Nanobody variants against bacterial ribose-5-phosphate isomerase

The nanobody covers a mostly helical patch of bacterial ribose-5-phosphate isomerase, where leucines lie among acidic residues and lysines, with a tyrosine and a phenylalanine-bearing loop to one side. All the structures and binding changes here are computed, and none is measured.

Target sequence: MKKIFLSSDHAGYKLKELIKLHLDKKKINYTDLGPFNSESVDYPDYAHKVAKKVKTNNNHAGILVCGSGMGMNIAANRHKNIRAAQCFNLKSTKLSRLHNNANIITLGSRLLTKKTAINCVSVFLNTKFEGGRHAKRIKKI

Starting nanobody: QLQLVESGGGLVQAGGSMRLSCAASRNVDIAVAGWHRQAPGKQRELVAKIAFDYAVYADSVKGRFTISRDNTKNTVYLQMNSLKVEDTAVYYCAAEVDGSPPRYWGQGTQVTVSS

A model of the two together, with the target as the first chain:
Amino acid sequence: MKKIFLSSDHAGYKLKELIKLHLDKKKINYTDLGPFNSESVDYPDYAHKVAKKVKTNNNHAGILVCGSGMGMNIAANRHKNIRAAQCFNLKSTKLSRLHNNANIITLGSRLLTKKTAINCVSVFLNTKFEGGRHAKRIKKI
Amino acid sequence: QLQLVESGGGLVQAGGSMRLSCAASRNVDIAVAGWHRQAPGKQRELVAKIAFDYAVYADSVKGRFTISRDNTKNTVYLQMNSLKVEDTAVYYCAAEVDGSPPRYWGQGTQVTVSS
């Protein structure tokens, strides 16, 4: 995954910024599509911003953070060619890449510790799609 | 417009200490800020970054440098201890402030470490 787009709502804002710290430490480039403070916003607006960037190129990836991760997941998956995965732990994250070629990870700031969320991002970005029988199944989405 | 002004740079002997300051031109909550440096002939590199209560450091400075902030003074600090000749560079501060999506950069302050 070559270009990373990330966003949050107000409930995910702090965790998004901590994820950016991790990406900066690892010298991984990204584009933050906002917001840039913790004031209340509507999560679908930001999920749509990221989904629009990711759906146009197979080398794009997205990171979305809100309270539960679920609202962002629902909104992102309304876009054709988006495969957003709600991830709860390293195993669910790895499988979302290996088997489902997920191109957006969604994370719940109220459900995950900082450590777990950052580790999920690392696994998401470093795990390659297996292809094979999974490629045929993904075409039916 | 937000302006960032670095101060505290200068000459220091190897093994010494120095504290850099980065003051914002207006009263804002600086939740996300960082220090970068550019040595002669090298690309600018991240030195330290702070977001809320968390900081990250380049491997080359970990354990020697500490980033901190004082929002009552709109100021971000870089405490540099056990300085080495290879720490010689222009140091730039950068900040993301509430309601302002572009990262703001200072003009830089020179740090020179003599052997």

Residues are numbered sequentially along each chain, not by an antibody scheme. Each variant is made from the working design, meaning the best so far, and compared with it.

1. Y54L, in CDR2, is predicted to be strongly deleterious. The binder's Tyr54 rests against target Leu18 and Lys114, and with leucine the complex cannot be modelled reliably. A shorter aliphatic side chain may be unable to span both residues as the ring does.

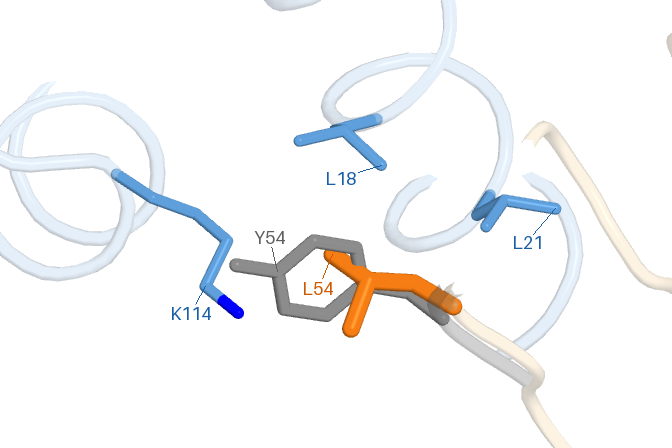
Y54L near target Leu18, Leu21 and Lys114, with the old side chain in gray, the new one in orange and target residues in blue. The close-ups each come from a single predicted structure, whose polar contacts are dashed; the text counts only contacts that most of the models share.

2. Y57N, also in CDR2, is predicted to bind far worse. The binder's Tyr57 hydrogen-bonds to target Lys25 through its backbone, which asparagine could also do, yet no convincing binding mode emerges. That contact does not explain the loss, though the ring might support the nanobody's local structure.

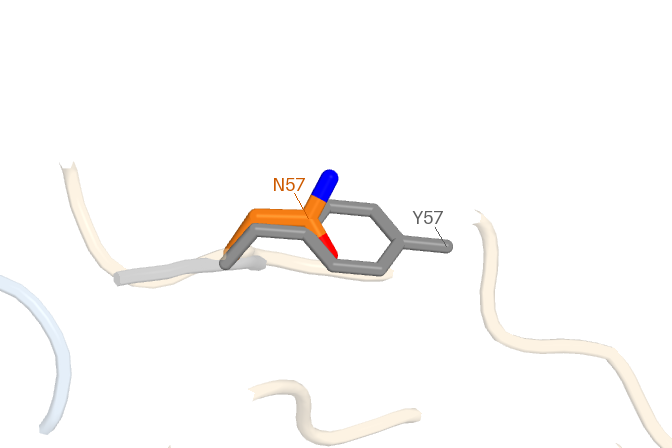
Y57N, with no target residue close enough to be drawn.

3. E96R, in CDR3, is predicted to be strongly beneficial and joins the working design. The binder's Glu96 forms a salt bridge with target Lys20 but sits near the like-charged Glu17. Arginine reverses this, pairing with Glu17 while lying close to Lys20. It also hydrogen-bonds to target Tyr13 and the backbone of Phe36, and leans against Phe36. Its length and multiple hydrogen-bond donors probably let it tie helix and loop together, outweighing the repulsion from Lys20.

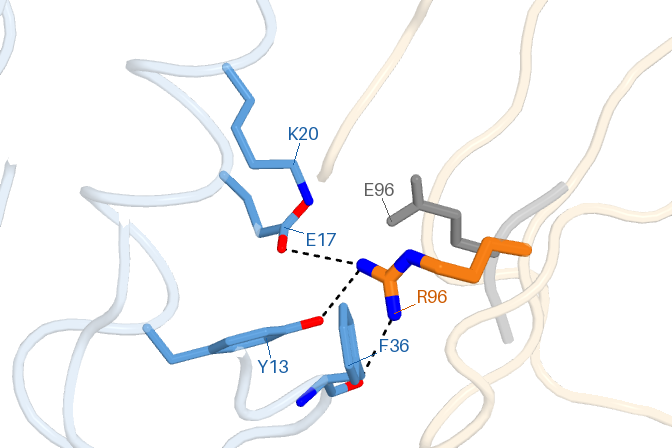
E96R among target Tyr13, Glu17, Lys20 and Phe36.

4. With V56S in CDR2, the nanobody is predicted to bind much worse. Its Val56 nestles against target Leu21 and Lys25, whereas the serine variant has no dependable placement. A small hydroxyl side chain is probably a poor partner for leucine and the hydrocarbon stem of lysine.

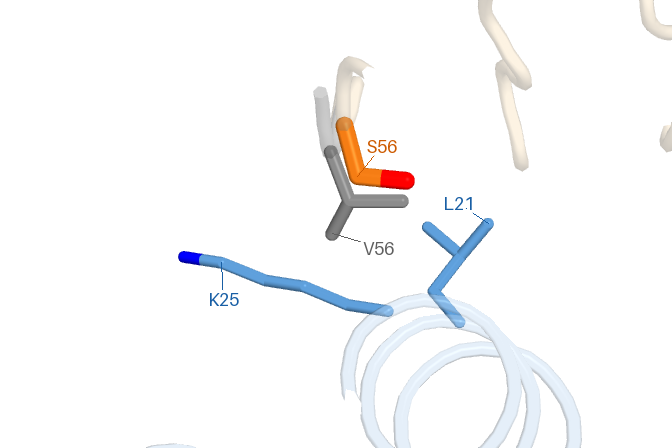
V56S beside target Leu21 and Lys25.

5. S100L, in CDR3, is predicted to be beneficial and is carried forward. Serine and leucine alike only graze target Phe36, so the contacts offer no clear reason for the gain.

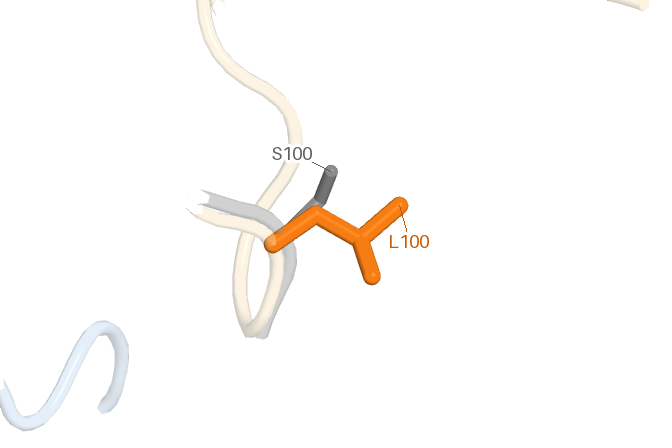
S100L, with no target residue near enough to show.

6. The CDR3 pair R96Y/P101W is predicted to be highly deleterious. It removes the binder's Arg96, with its salt bridge and hydrogen bonds, and Pro101, which lies against target Phe36. No trustworthy complex is obtained. Lost charge pairing and added bulk are both plausible causes, but the two mutations cannot be separated here.

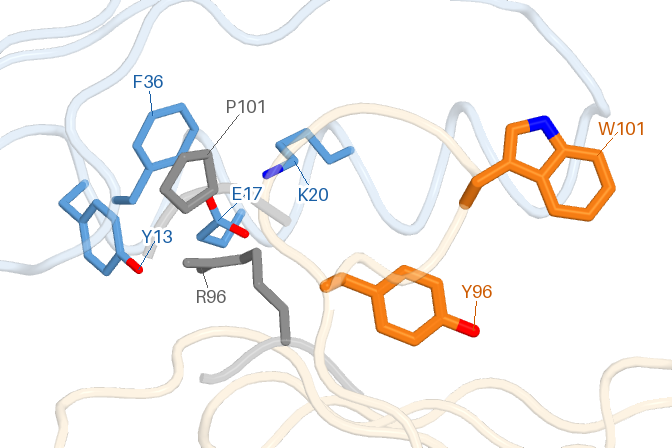
R96Y/P101W with target Tyr13, Glu17, Lys20 and Phe36.

7. Y54Q is predicted to bind far worse. Glutamine at this CDR2 position still touches target Leu18 and hydrogen-bonds to Lys114, where tyrosine lies against both. Elsewhere, the binder's Tyr57 loses its backbone bond to target Lys25, and binder Lys62 comes near that same positive residue. Together with Y54L, this suggests that the broad ring offers something that neither an aliphatic nor a polar substitute supplies.

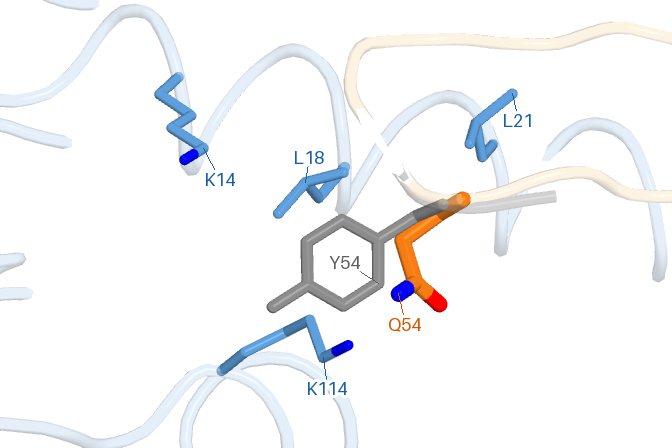
Y54Q with target Lys14, Leu18, Leu21 and Lys114.

8. D29R, in CDR1, is predicted to be neutral and is not kept. Neither side chain makes a lasting contact with the target, which is probably why even a charge reversal matters little.

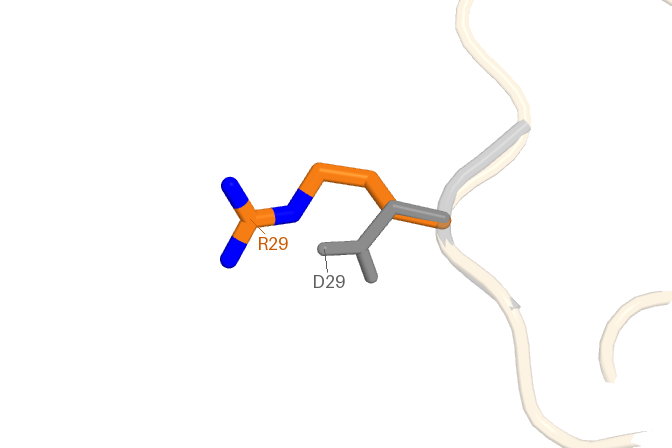
D29R, with no target residue within drawing range.

9. P101M, in CDR3, is predicted to bind worse. Both proline and methionine sit against target Phe36, so the contact itself survives. Proline's rigidity may help hold the loop in a suitable shape.

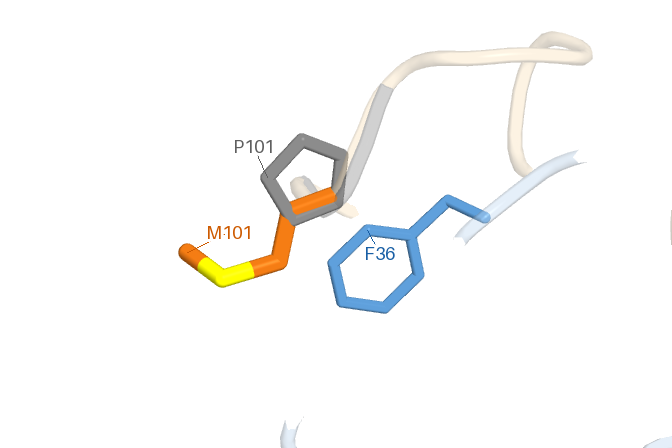
P101M next to target Phe36.

10. D98E, in CDR3, is predicted to be neutral, and the working design retains Asp98. Aspartate only brushes target Tyr13, Phe36 and Asn37, while the longer glutamate reaches Tyr13, pressing against it and forming a hydrogen bond. The cost of ordering and desolvating a flexible charged side chain may cancel that gain.

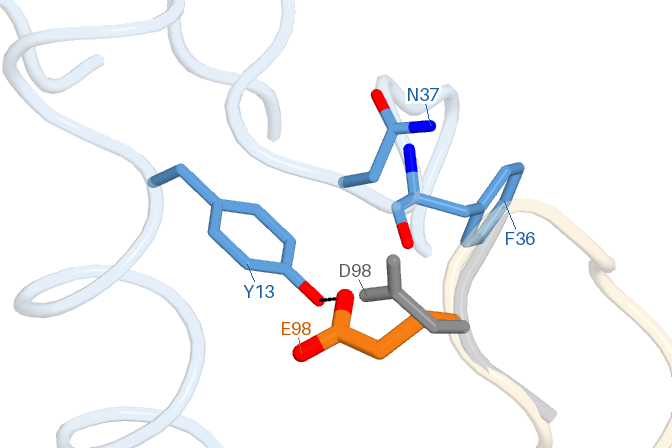
D98E near target Tyr13, Phe36 and Asn37.

11. G99T, in CDR3, is predicted to be strongly deleterious. The binder's Gly99 makes a backbone-to-backbone hydrogen bond with target Phe36, whereas threonine holds no stable contact. Binder Lys62 also ends up near the like-charged target Lys25. The bond to Phe36 probably depends on a close approach or backbone conformation that a branched residue resists.

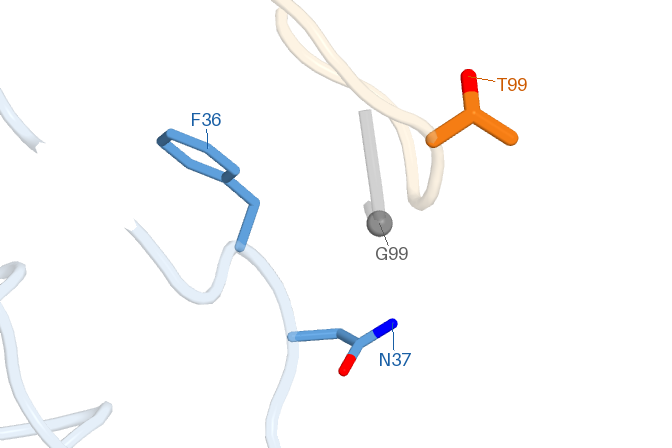
G99T beside target Phe36 and Asn37.

12. V56D/P101L, spanning CDR2 and CDR3, is predicted to bind much worse. The original residues cover target Leu21 and Lys25 (Val56) and Phe36 (Pro101), and the variant cannot be placed with confidence. Aspartate could in principle pair with Lys25, but would put a charge beside Leu21. Both positions are sensitive in single variants, so either mutation may contribute.

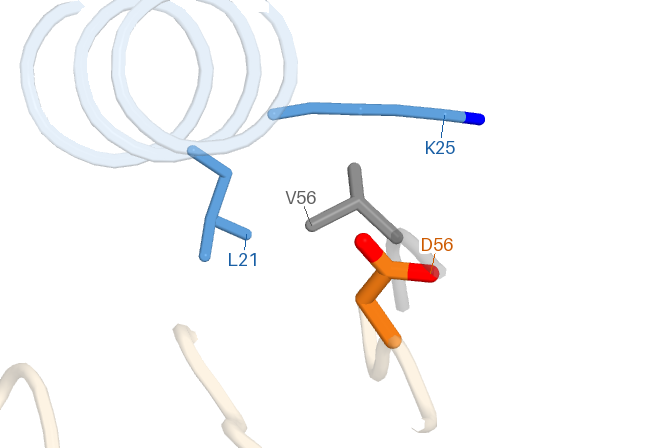
V56D with target Leu21 and Lys25.

13. A51Y/R96I, again in CDR2 and CDR3, is predicted to be severely deleterious. The binder's small Ala51 fits against target Leu21, where tyrosine may lack room, and isoleucine cannot reproduce the polar bonds of Arg96. The modelled complex is too uncertain to read, and neither mutation can be blamed alone.

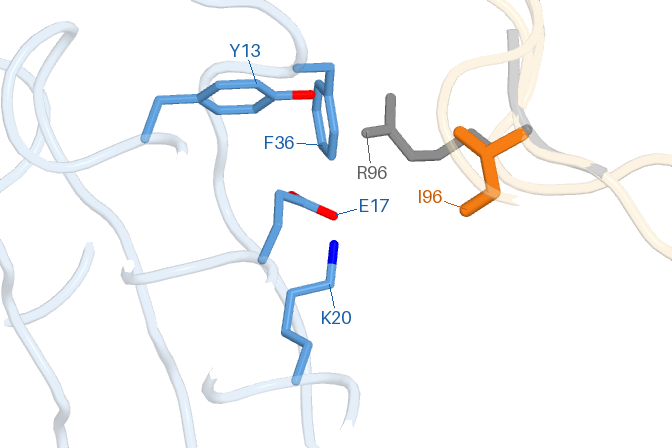
R96I, laid onto the earlier design's pose, with target Tyr13, Glu17, Lys20 and Phe36.

14. K49D, in CDR2, is predicted to bind far worse. The binder's Lys49 lies along target Leu21 and Asp24 and forms a salt bridge with the latter. Aspartate still touches Leu21 but sets one negative charge beside another, the likely cause of the loss. Other contacts shift too: binder Leu46 moves from target Asp24 to Lys25, and binder Phe52 leaves target Tyr13. A new salt bridge from binder Asp53 to target Lys114 and contact between binder Tyr54 and target Ile118 do not compensate.

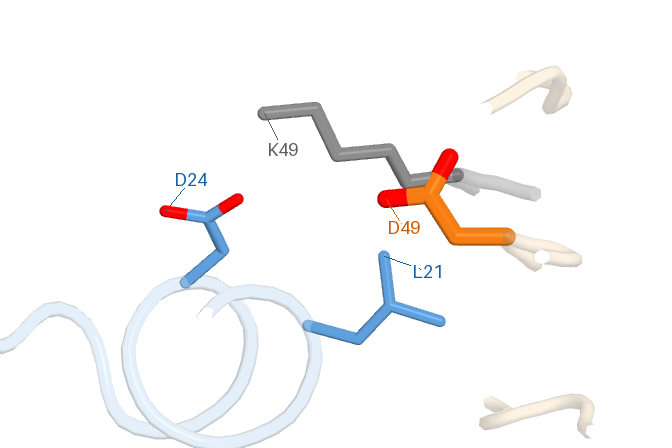
K49D beside target Leu21 and Asp24.

15. P102Y/R103D, in CDR3, is predicted to be beneficial and enters the working design. Neither position consistently touches the target before or after, so the contacts leave the gain unexplained. Loop shape or overall charge might be involved, and the credit belongs to the pair.

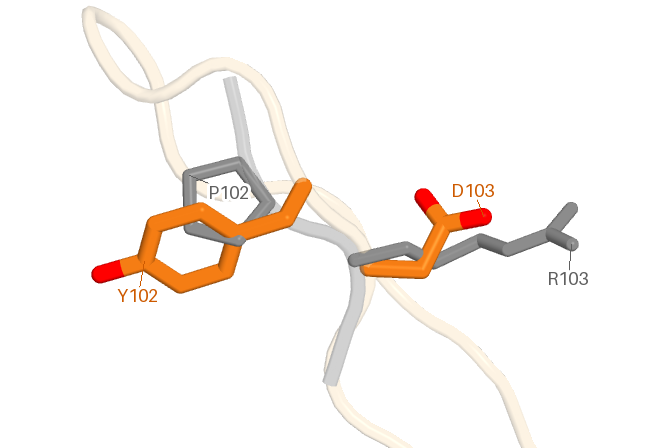
P102Y/R103D, with no target residue close enough to appear.

The best design overall is E96R/S100L/P102Y/R103D. It is predicted to bind far better than the start, and its interface is modelled with confidence.

Final nanobody: QLQLVESGGGLVQAGGSMRLSCAASRNVDIAVAGWHRQAPGKQRELVAKIAFDYAVYADSVKGRFTISRDNTKNTVYLQMNSLKVEDTAVYYCAARVDGLPYDYWGQGTQVTVSS

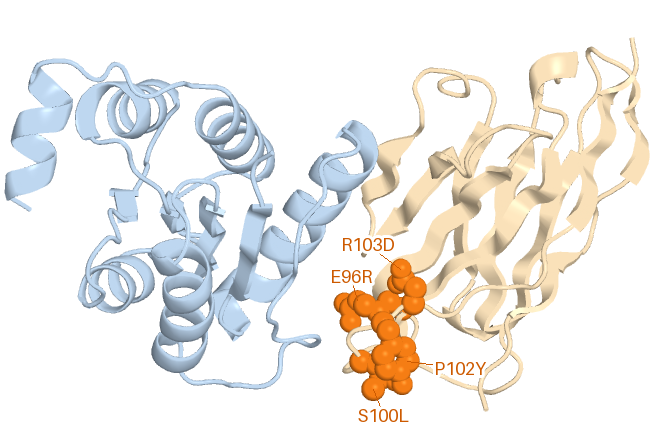
The whole final complex, with the target in pale blue, the binder in pale orange and side chains that differ from the start as orange spheres.

On this target's helices, the predictions favor close nonpolar contact flanked by complementary charges. The binder's small Ala51 and hydrophobic Val56 cover target Leu21. Its aromatic Tyr54 spans target Leu18 and Lys114, and its Phe52 lies against target Tyr13, Lys14 and Glu17. Positive Lys49 on the binder meets target Asp24, while negative Asp59 on the binder meets target Lys25. Binder Tyr57 is also worth keeping, although it bonds through its backbone. The case for Phe52 and Asp59 rests on modelled contacts alone, and Ala51 is changed only in a pair.

In CDR3, the predictions favor arginine at 96 to reach target Glu17, Tyr13 and Phe36, with glycine at 99 and proline at 101 fitting against Phe36. Leu100 and the Tyr102/Asp103 pair are favored as well, despite little or no direct contact. The changes to avoid are an acid facing target Asp24, a polar residue at binder position 56, loss of the ring at 54 or 57, and larger side chains in place of Gly99 or Pro101.